Interviewer: The target is a bacterial peptidyl-prolyl cis-trans isomerase, with this sequence: MEIEKDRVVTMHYTLRGDNGSVLDSSEGKDPLSYLHGHGNLIPGLETRIEGKTAGEEMDVQVPSGEAYGAVDPEKKFDVPRSQFPPDAELEPGSQFRAEGEGGPVVVRVDSVEGDTVKIDANHPLAGVDLNFKVKVVEVREATAEEIEHGHSHGAGGHSH

The starting minibinder is: MKPMRKGSELQLDYYLRIFRAEIERAEKLGISPKEAFRELIEYLKENPQNADEKEEALELVVEEHVAKMRRKGVPEEEIEELIEFFEKYI

Predicted structure:
């Protein structure tokens, strides 16, 4: 059964940057199950795995413009250390939720310089060309309910 | 600021997208926020895969919806009821 619109895909992935470092992975965790062809996955990945079958492994390169887009320098801020919990671990790459006027804003710590914390509200993968290794675990037909809702209800397709 | 759970960025983005879509769908159908979030909580219980990403996504979507309710002038009593419901079930 090939990956196509209205099919639920279960896959493992490892995402690497251009220097070979692992940026994200499902290895050692549960795979992702998603409804194909409904815009639920980044488009550069979704289009490049169409037609694949269970058991296939592939390397997929996705340019940043088809992934998480460009870095917006206006989303980088300096904030006082006191805005973080006293016992928070403030390592580069640590993520926090901040309150914004329109709801929560996810920020990443870039660096800590004395009492100043440099943060970044861009998506963590903004501006990054992505190198996926994908392993297709399963492909199944979606249920009528999944198609109506526009997304998968898990690997088995169970409904509420 | 509140620390986020560590997990997959791809999976977090996926669950954020679908949970936002479910809340928007519920609004269009006149389903209450409390009932819509109840359905998402039941989904988490029945589908334990990727729990860290799903729970993080659900918390973010609740906070987004609460902010939206406040901007629309929804009474704080109603907002507090939703928050208490969510905290009771997580």
């Amino acid at each position: 059964m090939e990956i196509e619109k209205d099919r639920v895909v279960t896959m493992h992935y490892t995402l690497r940057g251009d220097n070979g470092s692992v940026l994200d992975s499902s290895e050692g965790k549960d795979p992702l199950s998603y409804l194909h062809g409904h815009g639920n996955l980044i488009p550069g990945l979704e289009t490049r795995i169409e037609g694949k079958t269970a058991g296939e492994e592939m390397d997929v390169q996705v340019p940043s413009g088809e992934a998480y887009g460009a870095v917006d320098p206006e989303k980088k801020f300096d904030v006082p250390r006191s805005q973080f919990p006293p016992d928070a671990e403030l390592e580069p790459g640590s993520q926090f939720r901040a309150e914004g006027e329109g709801g929560p804003v996810v920020v990443r710590v870039d660096s800590v310089e004395g009492d100043t914390v440099k943060i970044d509200a861009n998506h963590p993968l903004a501006g990054v060309d992505l190198n996926f290794k994908v392993k297709v675990v399963e492909v199944r037909e979606a249920t009528a309910e999944e198609i109506e809702h526009g997304h998968s209800h898990g690997a088995g397709g169970h409904s509420h | 600021m509140k620390p986020m759970r560590k997990g997959s960025e791809l999976q977090l983005d996926y669950y954020l997208r679908i949970f936002r879509a479910e809340i928007e769908r519920a609004e269009k159908l006149g389903i209450s926020p409390k009932e819509a979030f109840r359905e998402l909580i039941e989904y988490l219980k029945e589908n334990p895969q990727n729990a860290d990403e799903k729970e993080e996504a659900l918390e973010l979507v609740v906070e987004e919806h609460v902010a939206k309710m406040r901007r629309k002038g929804v009474p704080e009593e109603e907002i507090e009821e939703l928050i208490e419901f969510f905290e009771k079930y997580i």

Every structure and binding outcome we discuss is computed, not measured.

What does E64P do to the binder?

Designer: It is expected to hurt badly. Glu64, in the binder's third helix, rests against the target's Pro104, and with proline there the complex cannot be modelled reliably. Proline lacks a backbone NH, so it probably disrupts the helix. The starting design remains the parent, the best so far.

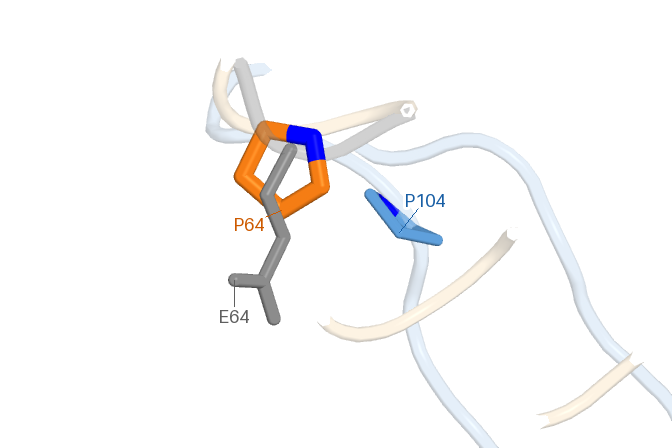
E64P laid onto the parent's pose near the target's Pro104, with the old side chain gray, the new one orange and target residues blue. In every panel, a dashed line is a polar contact in that particular model; only those that persist from model to model count as bonds in the text.

Interviewer: What about E9I, in the first helix?

Designer: That is expected to help, and it enters the parent. Glu9 hydrogen-bonds to the target's Gln95 and touches Pro124. Isoleucine gives up that bond, keeps a backbone hydrogen bond to the target's Asp24, and nestles against Asp24, Pro124 and Leu125. A hydrophobic side chain plausibly suits this partly nonpolar patch better than a negative charge beside Asp24.

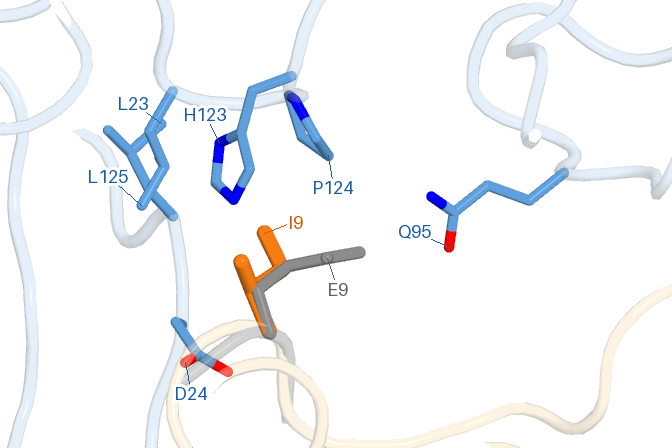
E9I among the target's Asp24, Gln95, Pro124 and Leu125.

Interviewer: And N50F, in the loop before the third helix?

Designer: The score is about level, so Asn50 stays. It only grazes the target's Asp30 and Pro31, whereas phenylalanine leans on Asp30. The binder's Ile9 and Leu10 meanwhile lose some contacts, though Leu10 gains another, so the changes may cancel.

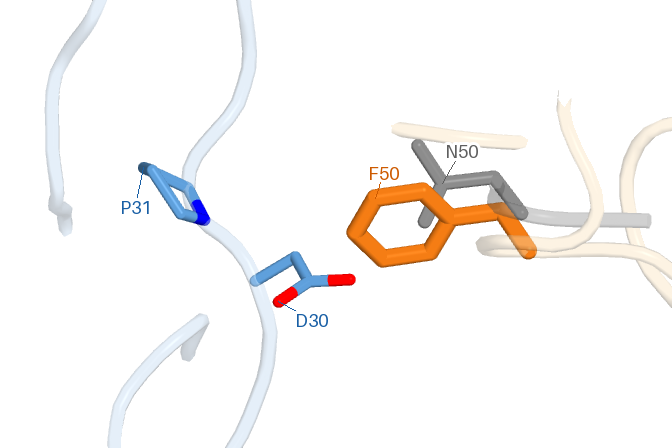
N50F beside the target's Asp30 and Pro31.

Interviewer: How does N47T fare in that loop?

Designer: No real change is expected, and it is dropped. Asn47 brushes the target's His153 and Gly154, and threonine brushes just His153. Neither small polar side chain has much hold.

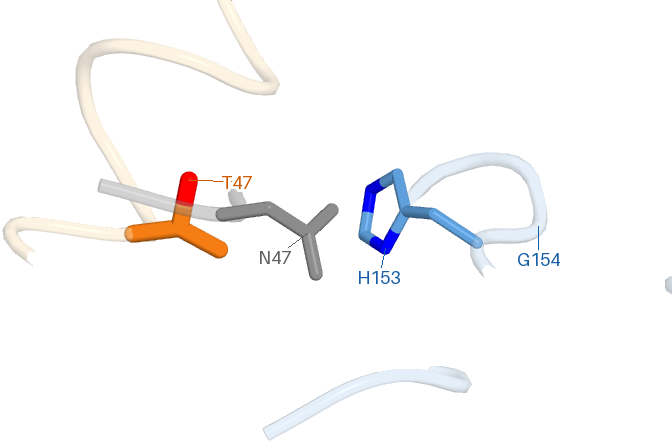
N47T near the target's His153 and Gly154.

Interviewer: What happens with Q49R and E63Q together?

Designer: The design roughly ties with the parent, which stands. In the binder's loop, Arg49 adds a salt bridge to the target's Asp30, which Gln49 already touches. In the third helix, Gln63 keeps Glu63's contact with the target's Pro104 but loses its salt bridge to Arg97. The gain may offset the loss.

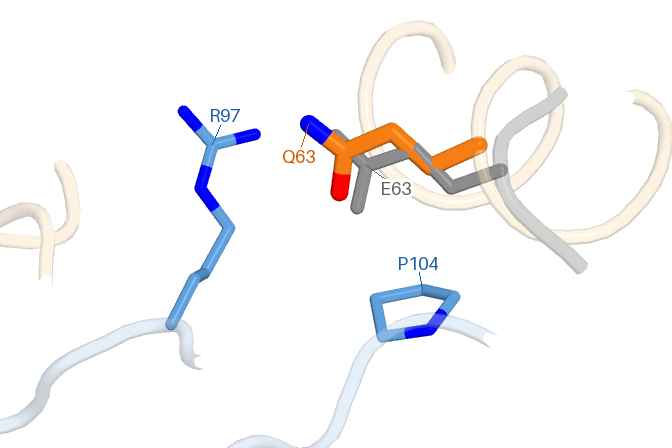
E63Q with the target's Arg97 and Pro104.

Interviewer: And the pair P3T and E56A?

Designer: It is inferior by the score, so neither is kept. Pro3, in the binder's N-terminal loop, lies against the target's Phe96, while threonine merely skims Gln95. In the third helix, alanine removes Glu56's salt bridge to the target's Arg97. The binder's Met1 also loses its backbone hydrogen bond to the target's Gln83. Either mutation could be responsible.

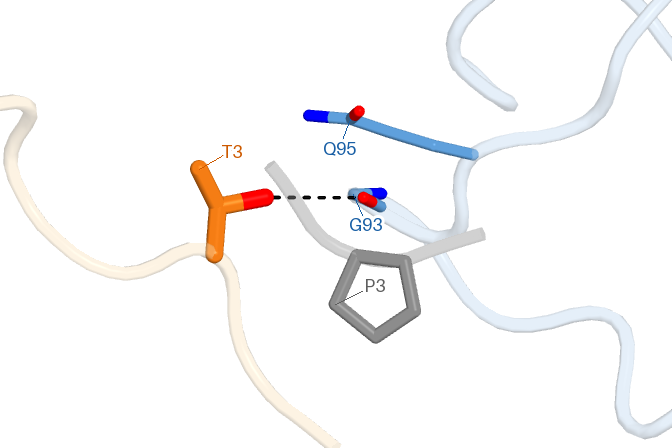
P3T near the target's Gly93 and Gln95, with the parent laid onto the new pose.

Interviewer: What comes of Y14M with N50H?

Designer: They are expected to help, and both are carried forward. In the first helix, Met14 loses Tyr14's hydrogen bond to the backbone of the target's Ser33, but retains Leu32, Tyr34 and Asn40 as neighbours and reaches Leu41. Its flexible chain may fit this largely hydrophobic surface better. His50 turns the loop's faint contact with the target's Asp30 into a hydrogen bond to that residue's backbone. The credit cannot be divided.

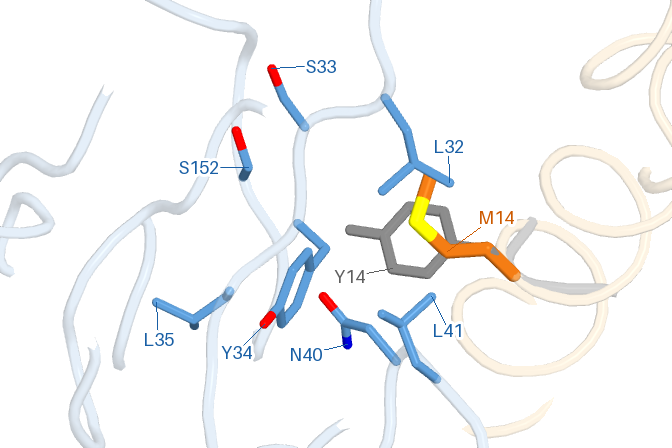
Y14M among the target's Leu32, Ser33, Tyr34, Asn40 and Leu41.

Interviewer: What about L60I, V62F and K72Q, all in the third helix?

Designer: This design is superior by the score and becomes the parent. Leu60 touches the target's Arg97, Pro104 and Val106, while isoleucine keeps only Arg97. Binder positions 62 and 72 have no lasting contact with the target before or after. The contacts do not explain the gain.

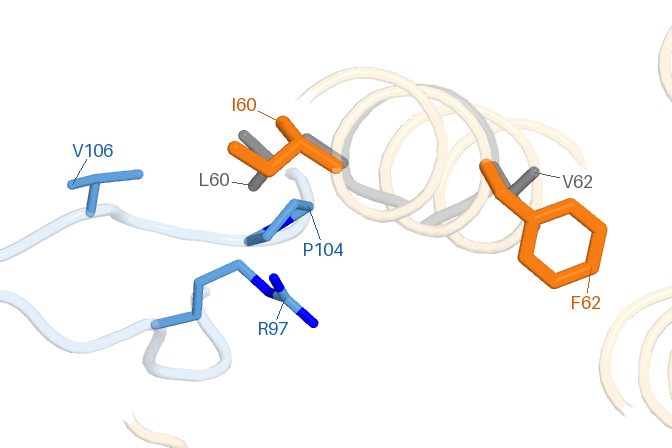
L60I and V62F, shown with the target's Arg97, Pro104 and Val106.

Interviewer: How does E63V compare?

Designer: It is expected to hurt, so Glu63 stays. Valine still meets the target's Pro104 but cannot form the salt bridge to Arg97. Glutamine loses that bridge too without an overall cost, though alongside Q49R. Either Arg49 compensates there, or valine adds a penalty, perhaps because its branched side chain suits a helix less well.

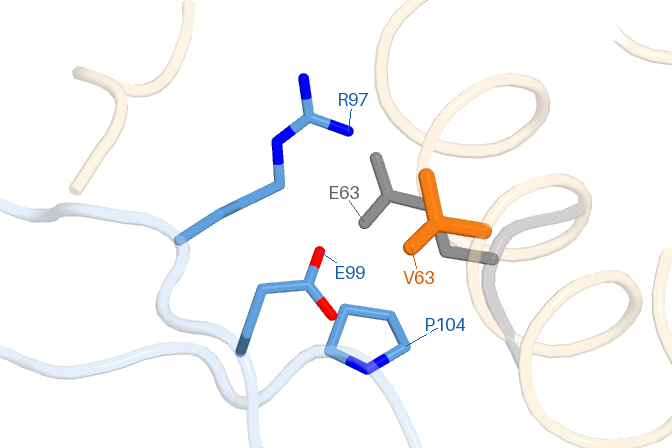
E63V near the target's Arg97, Glu99 and Pro104.

Interviewer: And H65Q, further along that helix?

Designer: The prediction hardly moves, and His65 is retained. Neither side chain settles against the target, which probably explains the tolerance.

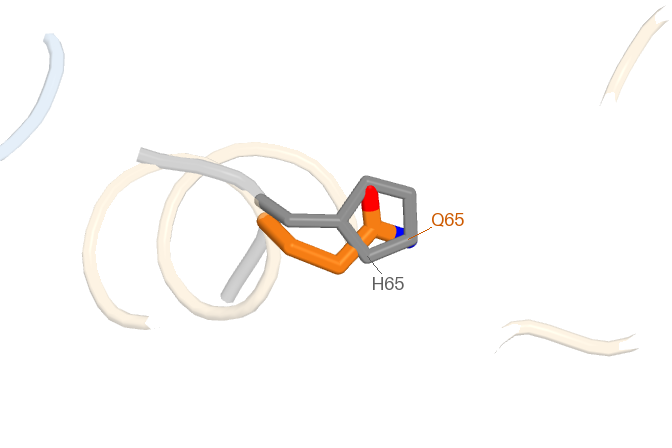
H65Q, with no target residue close enough to draw.

Interviewer: What do K2Q and I9K do together?

Designer: The design is far inferior by the score and is discarded. Lys2, despite its positive charge near the target's Arg97, pairs backbone to backbone with that residue. Gln2 loses the pairing and only skims the target's Gln95. Lys9 still touches the target's Asp24, but loses Ile9's backbone hydrogen bond to it and the contact with Leu125. That fits a hydrophobic preference at position 9, although either mutation could cause the drop.

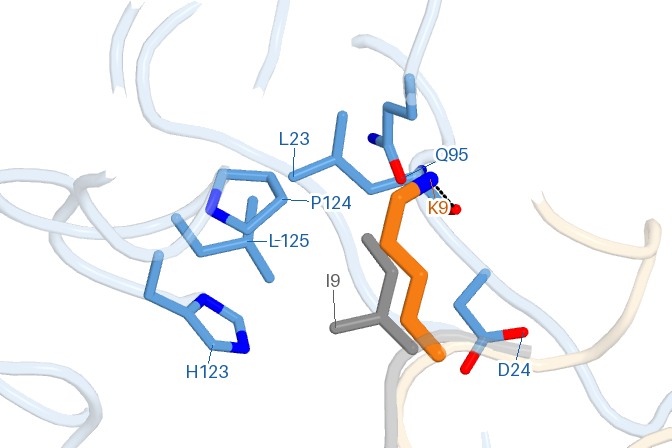
I9K among the target's Asp24, Gln95, Pro124 and Leu125.

Interviewer: What about Q49H alone?

Designer: It is expected to make little difference, so Gln49 remains. In this parent, glutamine makes only glancing contact with the target's Asp30, while histidine sits against it and forms a hydrogen bond. Such a bond may be worth little if water competes for both partners.

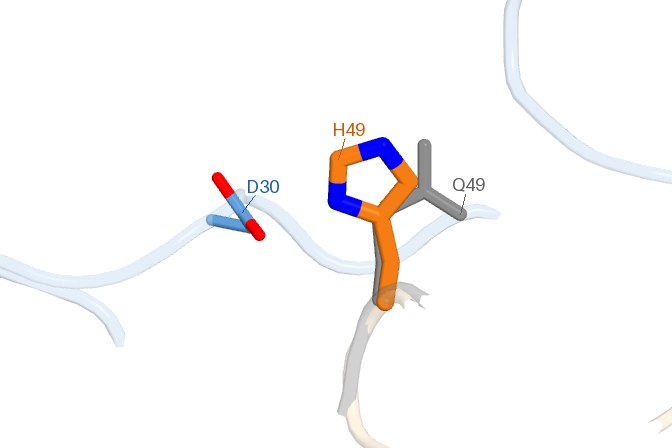
Q49H beside the target's Asp30.

Interviewer: And E39Y, in the second helix?

Designer: This mutation is expected to help and joins the parent. Glu39 hardly reaches the target's His149, whereas tyrosine lies against His149, His151 and His153 and hydrogen-bonds with them. A ring bearing a hydroxyl seems well matched to histidines, which offer both flat faces and polar nitrogens. The binder's Glu46 also gains a hydrogen bond to the target's His153, though the binder's Glu22 loses one to His151.

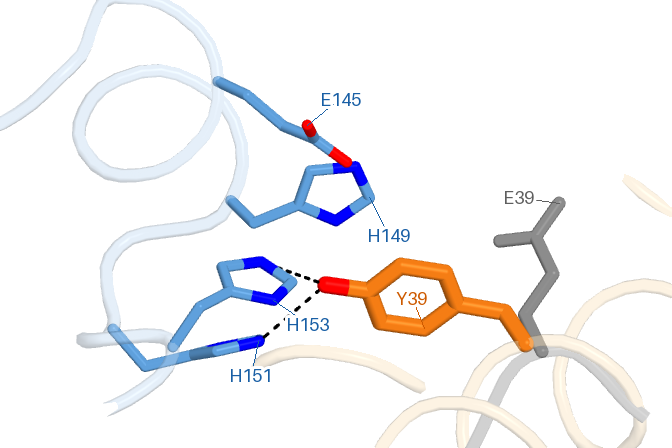
E39Y with the target's Glu145, His149, His151 and His153.

Interviewer: How do Y43I and E56Y fare?

Designer: Together they are expected to hurt a great deal, and neither is adopted. Tyr43, in the second helix, contacts the target's His151 and His153 and hydrogen-bonds to the backbone of Ser152. Isoleucine, shorter and without a hydroxyl, keeps only His151. Tyr56 touches the target's Arg97 but cannot replace Glu56's salt bridge. Both designs that remove Glu56 fall behind, but each carries another mutation, so its role is only suggested.

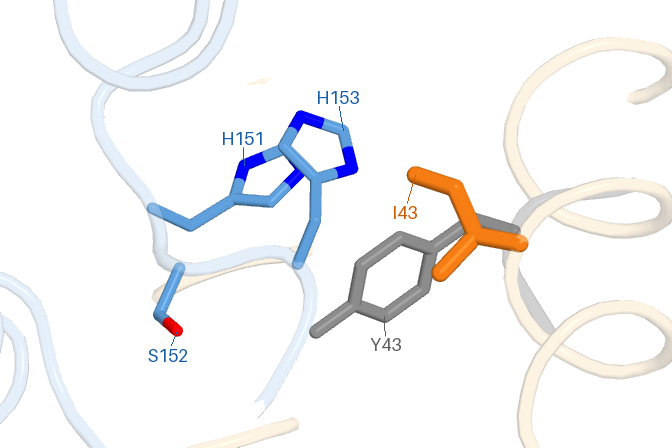
Y43I beside the target's His151, Ser152 and His153.

Interviewer: What does P3L do?

Designer: It scores much like the parent, which keeps Pro3. Leucine rests on the target's Phe96 just as proline does. A nonpolar contact may be all this position needs, which would fit threonine losing it.

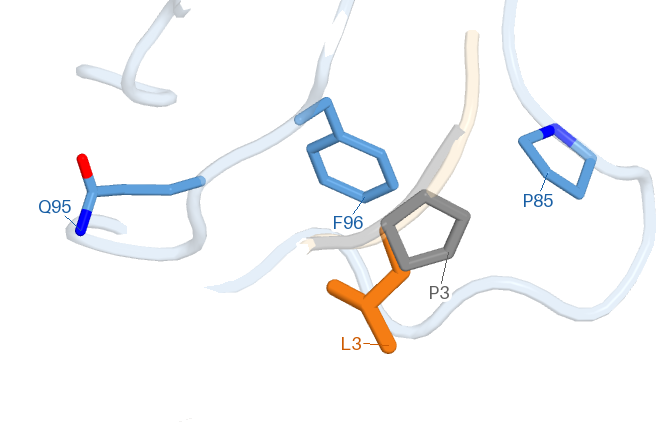
P3L near the target's Pro85, Gln95 and Phe96.

Interviewer: And R71M, late in the third helix?

Designer: It is expected to be neutral and is not kept. Arg71 only brushes the target's loop from Glu101 to Gly103, and methionine is similarly loose against Glu101 and Gly102. The charge appears to contribute little.

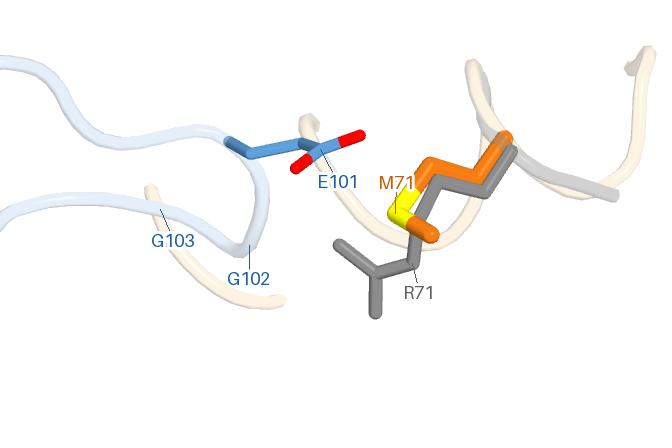
R71M near the target's Glu101, Gly102 and Gly103.

Interviewer: What about I60F?

Designer: It is about even by the score, so Ile60 stays. Isoleucine touches only the target's Arg97, while phenylalanine also spreads over Pro104, Val105 and Val106. As with leucine here, broader contact does not bring a better prediction.

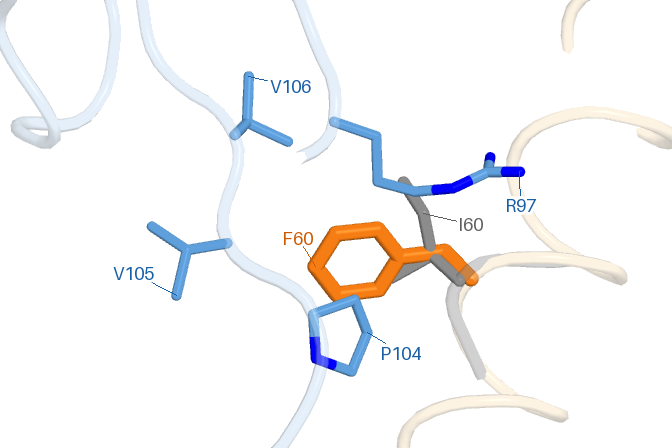
I60F with the target's Arg97, Pro104, Val105 and Val106.

Interviewer: Which design comes out best overall?

Designer: The one carrying E9I, Y14M, E39Y, N50H, L60I, V62F and K72Q. It is far superior to the start by the score, and its interface is predicted with confidence. Its sequence is: MKPMRKGSILQLDMYLRIFRAEIERAEKLGISPKEAFRYLIEYLKENPQHADEKEEALEIVFEEHVAKMRRQGVPEEEIEELIEFFEKYI

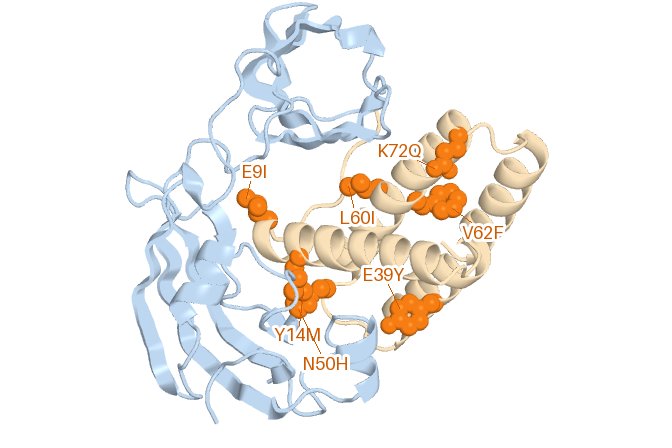
The whole final complex, with the target pale blue, the binder pale orange and side chains that differ from the start as orange spheres.

Interviewer: So what does this target want from a binder?

Designer: The predictions favor an N-terminal loop that pairs its backbone with the target's Gln83, Gln95 and Arg97, while the binder's Met1, Pro3 and Met4 supply nonpolar contact around the target's Phe96.

In the first helix, they favor isoleucine at position 9, beside the target's Leu125. Methionine at 14 appears to suit the target's Leu32, Tyr34 and Leu41, though its gain is shared with His50 in the binder's loop. Polar Ser8 and Asp13 add hydrogen bonds nearby.

The target's His149, His151 and His153 suit aromatic side chains that can hydrogen-bond, most clearly tyrosine at binder position 39 and probably at 43. The target's Arg97 is met by the binder's Glu56, Glu59 and Glu63, which seem worth keeping acidic.

Extra bulk at binder position 60, further contacts with the target's Asp30 alone, and the swaps at binder positions 47, 65 and 71 bring little predicted gain. The predictions argue against proline at 64 and valine at 63, and, less certainly because the mutations come in pairs, against lysine at 9, glutamine at 2, threonine at 3, or giving up Tyr43 or Glu56.